Engineer: A leucine sits on one of the target's helices, with acidic residues close by, and the binder lies across it. The target is a bacterial DUF1320 domain-containing protein.

Its sequence is: MAYCTLTEIKDRIPEENLIQLTDDDNRGIVDQGKVDAAILDADEVIDGYLRGRYTLPLSPVPALLNKISIDIAVFNLYSRKLEFEMAEVIKDRHKNALKLLTQIQSGTVTLGTASGETPEPGQYKTNKTSDDKTFDKDTLDKY

The starting minibinder is: SDEEYYRSMVERLYRMASNPRNLRNDPKWSLRKFRKYYREALKRGDYDLAREVREMLYRFFGIQ

Structure prediction before any mutation:
Amino acid sequence: MAYCTLTEIKDRIPEENLIQLTDDDNRGIVDQGKVDAAILDADEVIDGYLRGRYTLPLSPVPALLNKISIDIAVFNLYSRKLEFEMAEVIKDRHKNALKLLTQIQSGTVTLGTASGETPEPGQYKTNKTSDDKTFDKDTLDKY
Amino acid sequence: SDEEYYRSMVERLYRMASNPRNLRNDPKWSLRKFRKYYREALKRGDYDLAREVREMLYRFFGIQ
């Protein structure tokens, strides 16, 4: 269900920023409920792109989706406060995450497991060998 | 399956709403999510899940 964890978000965003982005009650702490909501919103976006090509939920979580979910959740958190300056890298990662999701939805990029998008037992034509070279290396290296 | 997927999402929302701080701090987000999954359950014909979500809407927000 969740493609990333609260801990992974805390590792990406400095604690001081997370407090400013989530602490609507001015308690001086990260509001974990706001982070969980940002993660759930990201999960729904991802599932919307995957539904129809993949059977959900995916297990284990592919590394590409873990990265996509973190980038979207981070963007969601920074979008909560218009007065907080959003770095260009956050906007760029969000844009690239959505581009990758479009490519996964269309089949241009595959998540590349035997239990993934190739539901053809006994068929010799699978994309797992060629997708490993095109998918994992070129796409992930450019991130 | 779709039934398992949507039930797991509703259970996740239920756990979040069961913490009173989450409801107090972001009631509009929670309400929007429960309404989304209620409408989705009705659209899919999952009337058991729809009834459960309607009960959650009443419990957490007073909506019938």
């Amino acid at each position: 269900m969740a493609y990333c964890t609260l801990t992974e978000i805390k590792d990406r965003i400095p604690e001081e920023n997370l407090i400013q982005l989530t602490d609507d009650d001015n308690r001086g702490i990260v509001d974990q409920g706001k982070v969980d909501a940002a993660i759930l919103d990201a999960d729904e976006v991802i599932d919307g792109y995957l539904r129809g090509r993949y059977t959900l939920p995916l297990s284990p979580v592919p590394a590409l989706l873990n990265k996509i979910s973190i980038d979207i959740a981070v963007f969601n958190l920074y979008s909560r406060k218009l007065e907080f300056e959003m770095a260009e890298v956050i906007k760029d990662r969000h844009k690239n995450a959505l581009k990758l999701l479009t490519q996964i939805q269309s089949g241009t990029v595959t998540l590349g497991t035997a239990s993934g998008e190739t539901p053809e037992p006994g068929q010799y034509k699978t994309n797992k060998t060629s997708d490993d070279k095109t998918f994992d290396k070129d796409t992930l290296d450019k991130y | 399956s779709d039934e398992e997927y949507y039930r797991s999402m509703v259970e996740r929302l239920y756990r979040m709403a069961s913490n009173p701080r989450n409801l107090r701090n972001d009631p509009k987000w929670s309400l929007r999510k429960f309404r989304k999954y209620y409408r989705e359950a009705l659209k899919r014909g999952d009337y058991d899940l729809a009834r459960e979500v309607r009960e959650m809407l009443y419990r957490f927000f007073g909506i019938q």

How do they meet?

Analyst: The complexes are all computer models, so structures and binding outcomes alike are predicted, not measured. That leucine is the target's Leu40, surrounded by Met9, Arg12 and Leu13 from the binder's first helix and Trp29 and Lys33 from its second. Nearby, the target's Asp41, Asp43, Glu44 and Asp47 take salt bridges or hydrogen bonds. Each design changes one binder residue in the running best, initially the starting sequence.

Engineer: Tyr6, in the first helix, only grazes the target's Arg51. Is predicted binding better with histidine in its place, or not?

Analyst: Not. It's far worse, and no reliable bound arrangement emerges. So light a contact doesn't explain that, though the larger tyrosine ring may help support the binder's own structure.

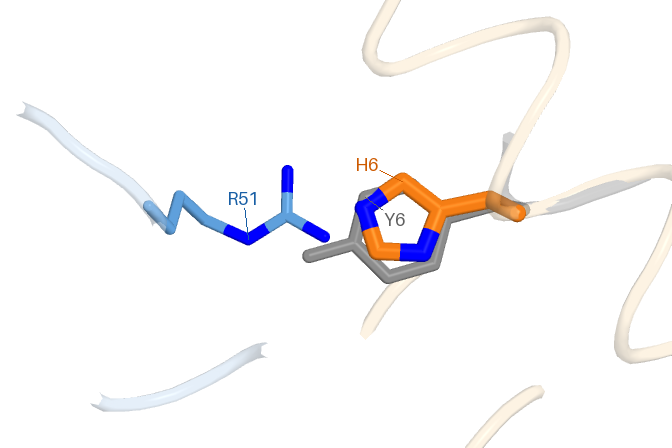
Histidine (orange) in place of Tyr6 (gray), overlaid on the earlier pose, with the target's Arg51 in blue. Each close-up shows one of several predicted models, with close polar atoms joined by dashes; a bond that most other predictions lack is treated as absent in the text.

Engineer: Lys36, in the second helix, forms a salt bridge with the target's Glu44. What does arginine in its place do to predicted affinity?

Analyst: Reduces it. Arginine keeps the bridge and also rests against Glu44, so the contacts offer no clear reason for the drop.

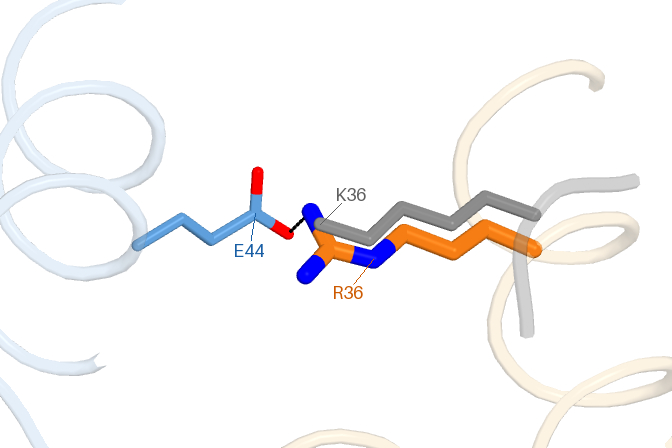
Arginine in place of Lys36, beside the target's Glu44.

Engineer: Back to Tyr6 and its light touch on the target's Arg51. Is modelled binding diminished with aspartate there?

Analyst: Yes, greatly. Aspartate finds no lasting partner, even though Arg51 has the opposite charge. The binder shifts, and its Tyr5 loses contact with the target's Leu56. Together with the histidine result, this suggests that tyrosine's bulk helps seat this end of the helix.

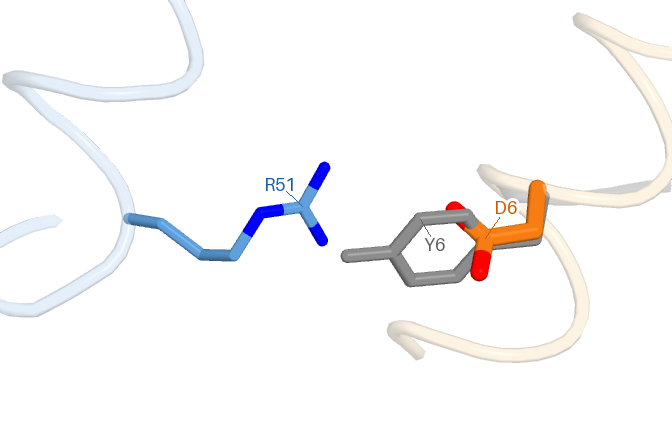
Aspartate in place of Tyr6 near the target's Arg51, with the old binder overlaid on the new pose.

Engineer: Arg35, in the second helix, has no steady contact with the target. What happens to predicted binding if we go with lysine?

Analyst: Nothing really; it's roughly unchanged. Lysine also stays clear of the target and keeps the charge, which probably makes the two interchangeable. The running best retains arginine.

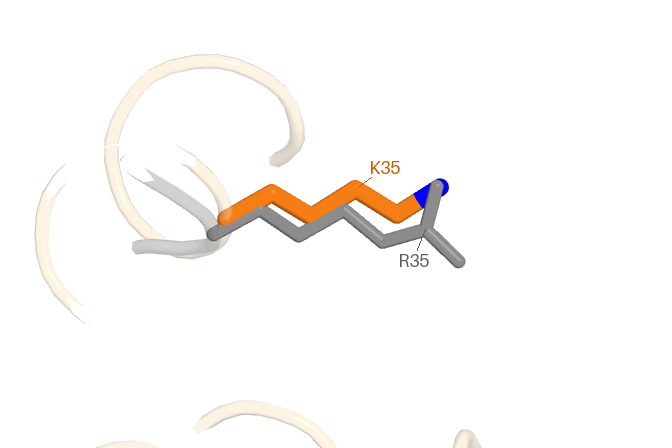
Lysine in place of Arg35, with no target residue near enough to show.

Engineer: Leu13, in the first helix, lies against the target's Leu40. True or false: isoleucine in its place changes predicted binding very little.

Analyst: False; it deteriorates sharply, and the binder has no dependable placement. Isoleucine is just as hydrophobic but branches next to the backbone, so the fit against Leu40 probably depends on shape.

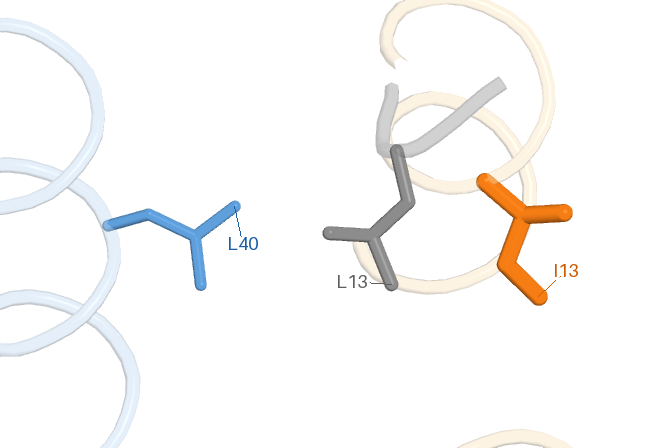
Isoleucine in place of Leu13, overlaid on the earlier pose beside the target's Leu40.

Engineer: Ser8, in the first helix, brushes the target's Met1. Is computed binding better with valine in its place?

Analyst: No, much worse. Valine makes the same faint contact, which leaves the loss unexplained. A larger, greasier side chain may simply not suit this edge of the interface.

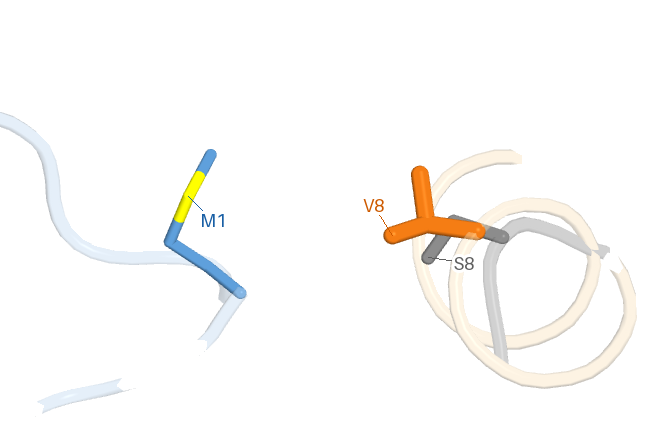
Valine in place of Ser8, near the target's Met1.

Engineer: Asp26, in the second helix, rests against the target's Lys34. What does isoleucine there do to predicted affinity?

Analyst: Reduces it heavily, with no trustworthy pose. The charge is gone, and the new side chain branches at its first carbon, which can be awkward in a helix. This design alone can't separate charge from shape.

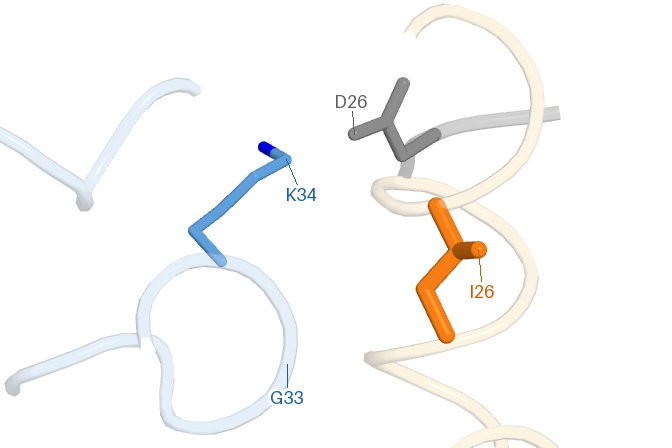
Isoleucine in place of Asp26, with the target's Gly33 and Lys34.

Engineer: Tyr14, in the first helix, makes no sustained contact with the target. Is modelled binding diminished with glutamate in its place?

Analyst: No, it's about the same, and tyrosine stays. Glutamate doesn't engage the target either. The position is presumably exposed enough to accept a charge instead of a ring.

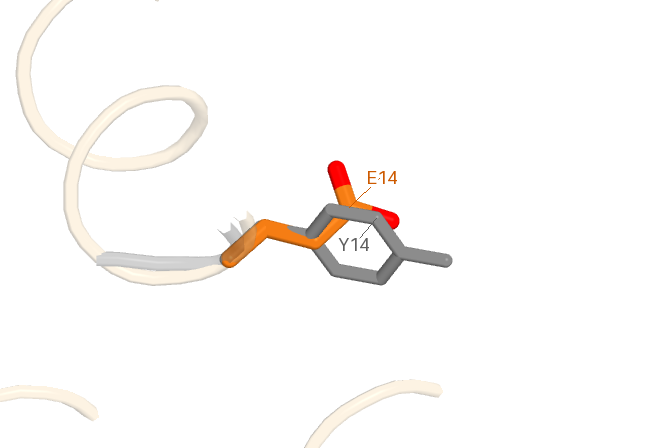
Glutamate in place of Tyr14, with the old binder overlaid on the new pose and no target residue close enough to draw.

Engineer: Tyr5, in the first helix, nestles against the target's Met1, Asp47, Arg51 and Leu56, and hydrogen-bonds to Asp47. What happens to predicted binding with leucine there?

Analyst: It gets much weaker, and no convincing complex forms in the model. Leucine has neither the broad ring nor the hydroxyl, so it probably can't serve a patch that is part greasy and part charged.

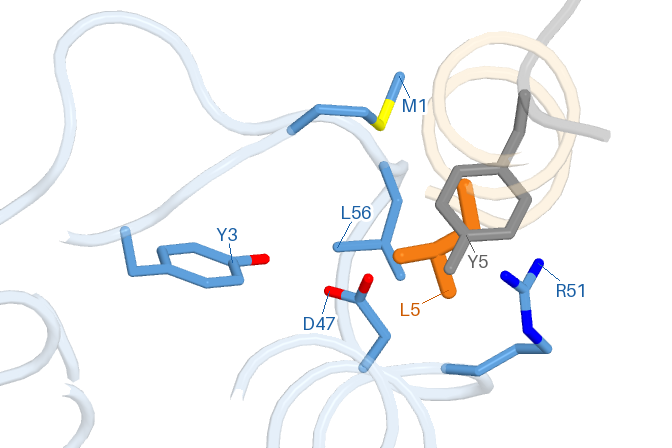
Leucine in place of Tyr5, overlaid on the earlier pose among the target's Met1, Tyr3, Asp47, Arg51 and Leu56.

Engineer: Phe61, in the third helix, has no regular contact with the target. True or false: leucine in its place changes computed binding very little.

Analyst: False; it deteriorates badly, leaving the pose uncertain. Target contacts can't account for that. The ring may belong to the binder's core, helping hold the binding helices in position.

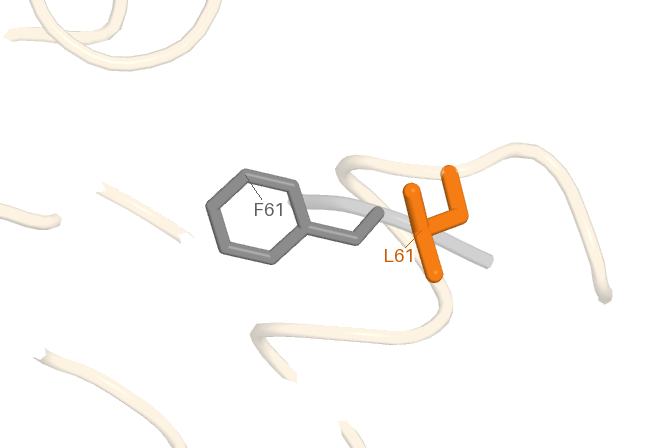
Leucine in place of Phe61, overlaid on the earlier pose, with no target residue in range.

Engineer: Arg12, in the first helix, lies along the target's Leu40 and forms a salt bridge with its Asp43. Is predicted binding better with histidine there, or not?

Analyst: Not. It's far worse, with no reliable placement. Histidine is shorter and mostly neutral, so it is unlikely to cover Leu40 and pair with Asp43 as arginine does.

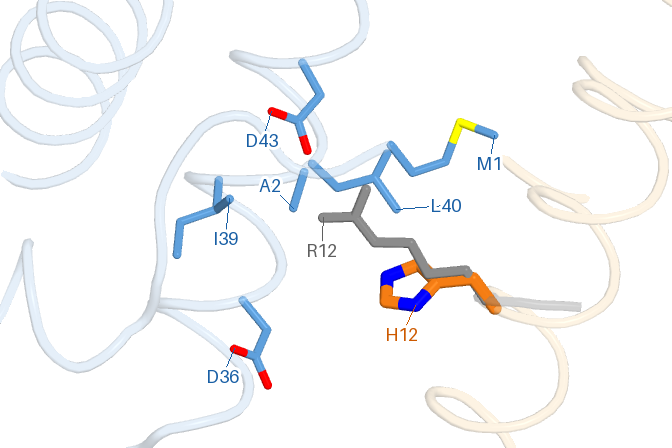
Histidine in place of Arg12, overlaid on the earlier pose near the target's Leu40 and Asp43.

Engineer: Take Ser8 again, just touching the target's Met1. What does leucine in its place do to expected affinity?

Analyst: Reduces it steeply. Leucine still only skims Met1. The binder's Ser1 gains a backbone hydrogen bond with the target's Leu56, and its Arg24 a salt bridge with the target's Asp25. However, the binder's Tyr5 comes off Leu56, and its Asp26 off the target's Lys34. As with valine, the added hydrophobic bulk buys no local packing, and here it may disturb how the binder sits.

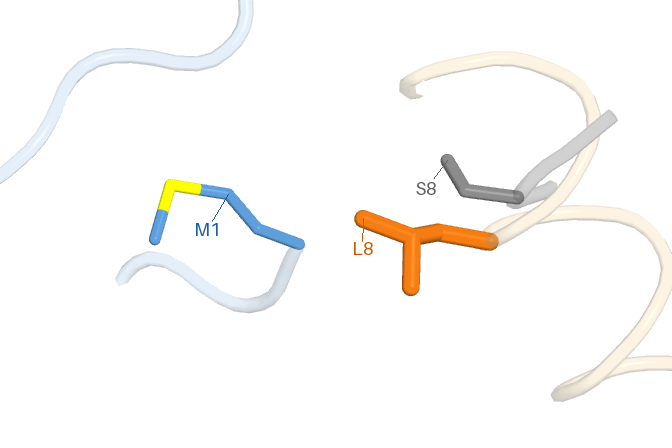
Leucine in place of Ser8, near the target's Met1.

Engineer: Arg12 spans the target's Leu40 and Asp43. Is modelled binding diminished with methionine in its place?

Analyst: Yes, severely, and the pose can't be trusted. Methionine is long and could in principle cover Leu40, but it has no charge for Asp43. A hydrophobic chain alone appears insufficient.

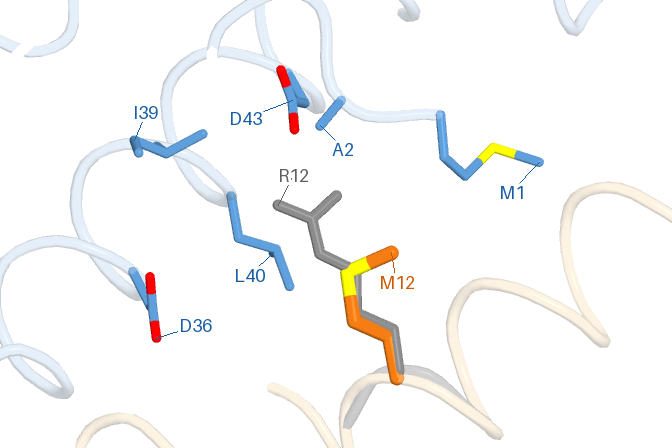
Methionine in place of Arg12, overlaid on the earlier pose near the target's Leu40 and Asp43.

Engineer: What happens to predicted binding with methionine in place of Leu13, which presses on the target's Leu40?

Analyst: It gets much weaker. Methionine hardly reaches Leu40. Since both the unbranched chain and isoleucine fare poorly, leucine's forked tip seems to be what fits.

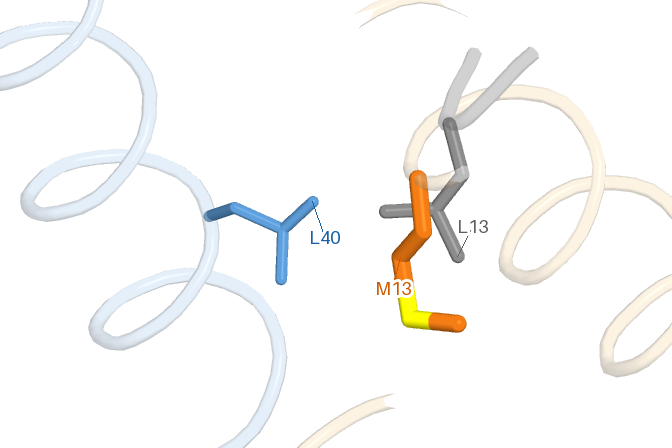
Methionine in place of Leu13, beside the target's Leu40.

Engineer: True or false: lysine in place of Arg12, the partner of the target's Leu40 and Asp43, changes computed binding very little.

Analyst: False; it deteriorates greatly. Lysine still lies on Leu40 but misses the bridge to Asp43, and the binder's Tyr5 loses the target's Leu56. None of the replacements has arginine's reach and broad guanidinium group, which seem to matter beyond charge alone.

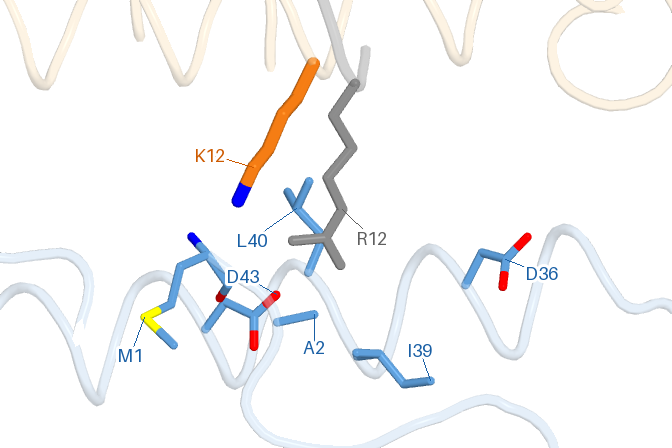
Lysine in place of Arg12, near the target's Leu40 and Asp43.

Engineer: Pro27, in the second helix, has no steady contact with the target. Is predicted binding better with arginine in its place, or not?

Analyst: Better, yes, and this becomes the running best. The arginine makes no lasting contact itself. Elsewhere, the binder's Ser1 gains a backbone hydrogen bond with the target's Leu56, and its Asp26 a salt bridge with the target's Lys34. Its Asn25 gives up a hydrogen bond to the target's Asp31. The effect is probably indirect: removing proline may let the helix settle differently, or the positive charge may suit this acidic target.

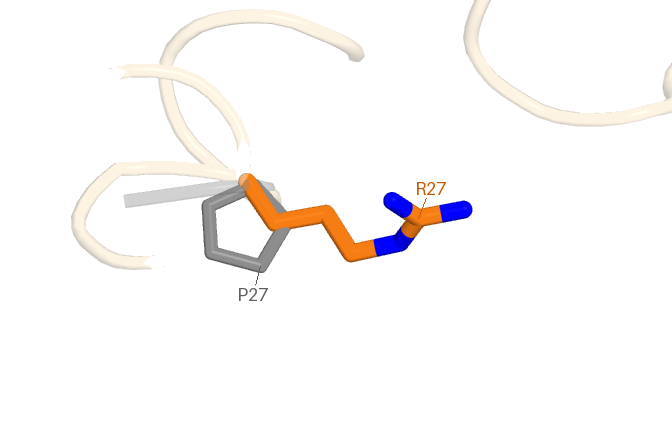
Arginine in place of Pro27, with the old binder overlaid on the new pose and no target residue near enough to show.

Engineer: With that change carried forward, what does lysine in place of Arg15 do to predicted affinity? Arg15 is in the first helix and has no stable target contact.

Analyst: Leaves it about where it is, so arginine stays. Lysine is likewise free of the target. Unlike at position 12, there is no salt bridge to the target to lose, which probably explains the tolerance.

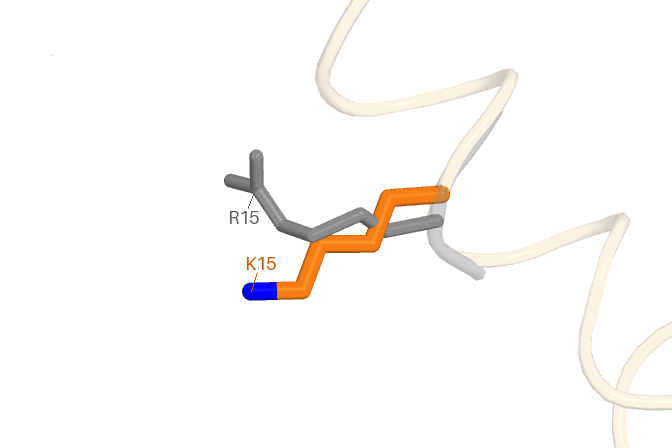
Lysine in place of Arg15, with no target residue close enough to draw.

Engineer: Asp26 now both rests on the target's Lys34 and forms a salt bridge with it. Is modelled binding diminished with leucine in its place?

Analyst: No; it is enhanced, and this is the new running best. Leucine gives up the bridge but packs against the target's Gly33, Lys34 and Ala37. Those small residues and lysine's carbon chain offer a nonpolar surface, and covering it seems worth more than the charge pair. Isoleucine's poor showing may therefore reflect its shape. But it had Pro27 beside it, whereas leucine has the binder's new Arg27, so the neighbour could matter too.

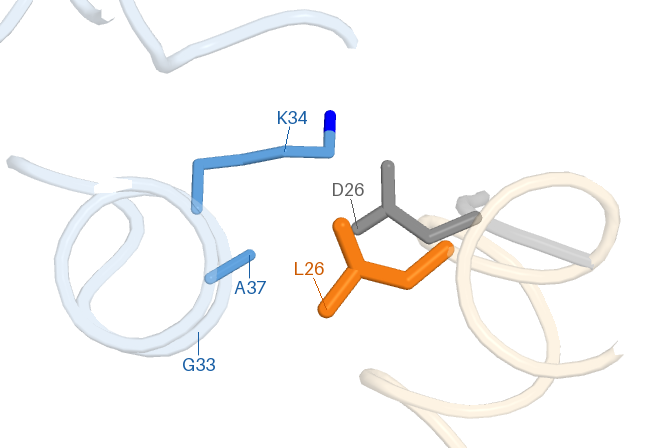
Leucine in place of Asp26, with the target's Gly33, Lys34 and Ala37.

Engineer: In this running best, Lys36 still pairs with the target's Glu44. What happens to predicted binding if we go with arginine?

Analyst: Nothing really; it's roughly unchanged, and lysine stays. Arginine keeps the bridge and adds packing on Glu44, but it also approaches the target's Arg51, whose like charge may offset any gain. The same change hurts the prediction for the starting design, so arginine shows no advantage in either setting.

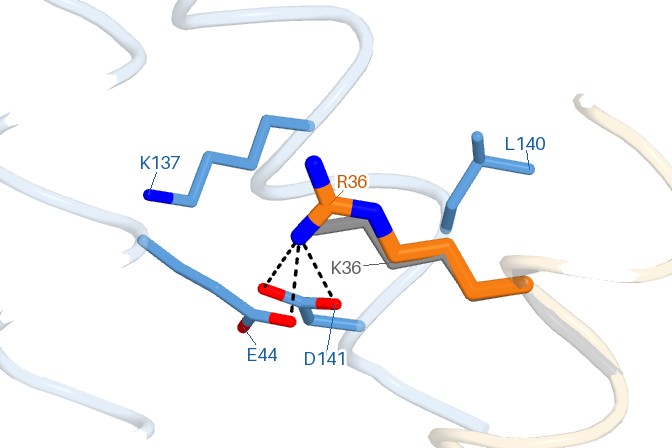
Arginine in place of Lys36, with the old binder overlaid on the new pose, showing the target's Glu44, Lys137, Leu140 and Asp141.

Engineer: Which design is best overall?

Analyst: The one with arginine in place of Pro27 and leucine in place of Asp26. It is predicted to bind far better than the start, with a confidently modelled interface.

Its sequence is: SDEEYYRSMVERLYRMASNPRNLRNLRKWSLRKFRKYYREALKRGDYDLAREVREMLYRFFGIQ

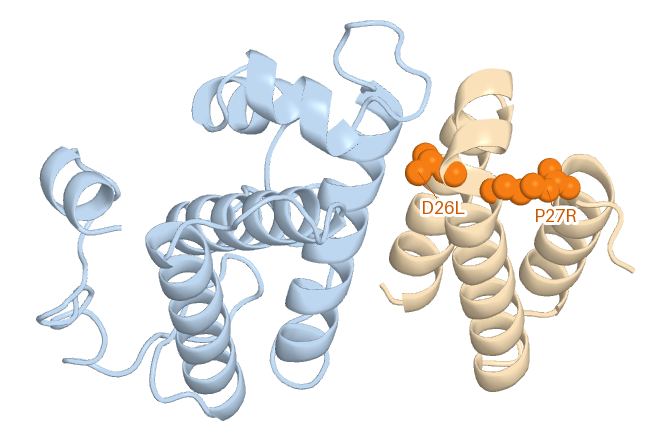
The whole final complex, with the target pale blue, the binder pale orange and the changed side chains as orange spheres.

Engineer: What does this target want from a binder?

Analyst: The predictions favor close hydrophobic packing around the target's Leu40, bordered by partners for its acidic residues. On the binder's first helix, that means leucine at 13 for Leu40 and arginine at 12 to reach Asp43. They also favor tyrosines at 5 and 6: in the final model both hydrogen-bond to the target's Arg51, and Tyr5 also engages Asp47 and Leu56. On the second helix, they favor leucine at 26 over the target's Gly33, Lys34 and Ala37, with arginine rather than proline beside it, and lysine at 36 is sufficient for Glu44.

The binder's Met9, Met16 and Trp29 supply further packing, while its Lys33 bridges to the target's Asp41 and Glu44, and its Tyr37 hydrogen-bonds to Glu44. These are never varied, so their importance is inferred from contacts alone.

Binder positions 14, 15 and 35 tolerate the changes tried. The predictions argue against hydrophobic bulk at 8, isoleucine at 26 beside proline, and even similar-looking substitutes at 12 and 13. They also argue against giving up the aromatic side chains at 5, 6 and 61, even though Phe61 has no steady contact with the target.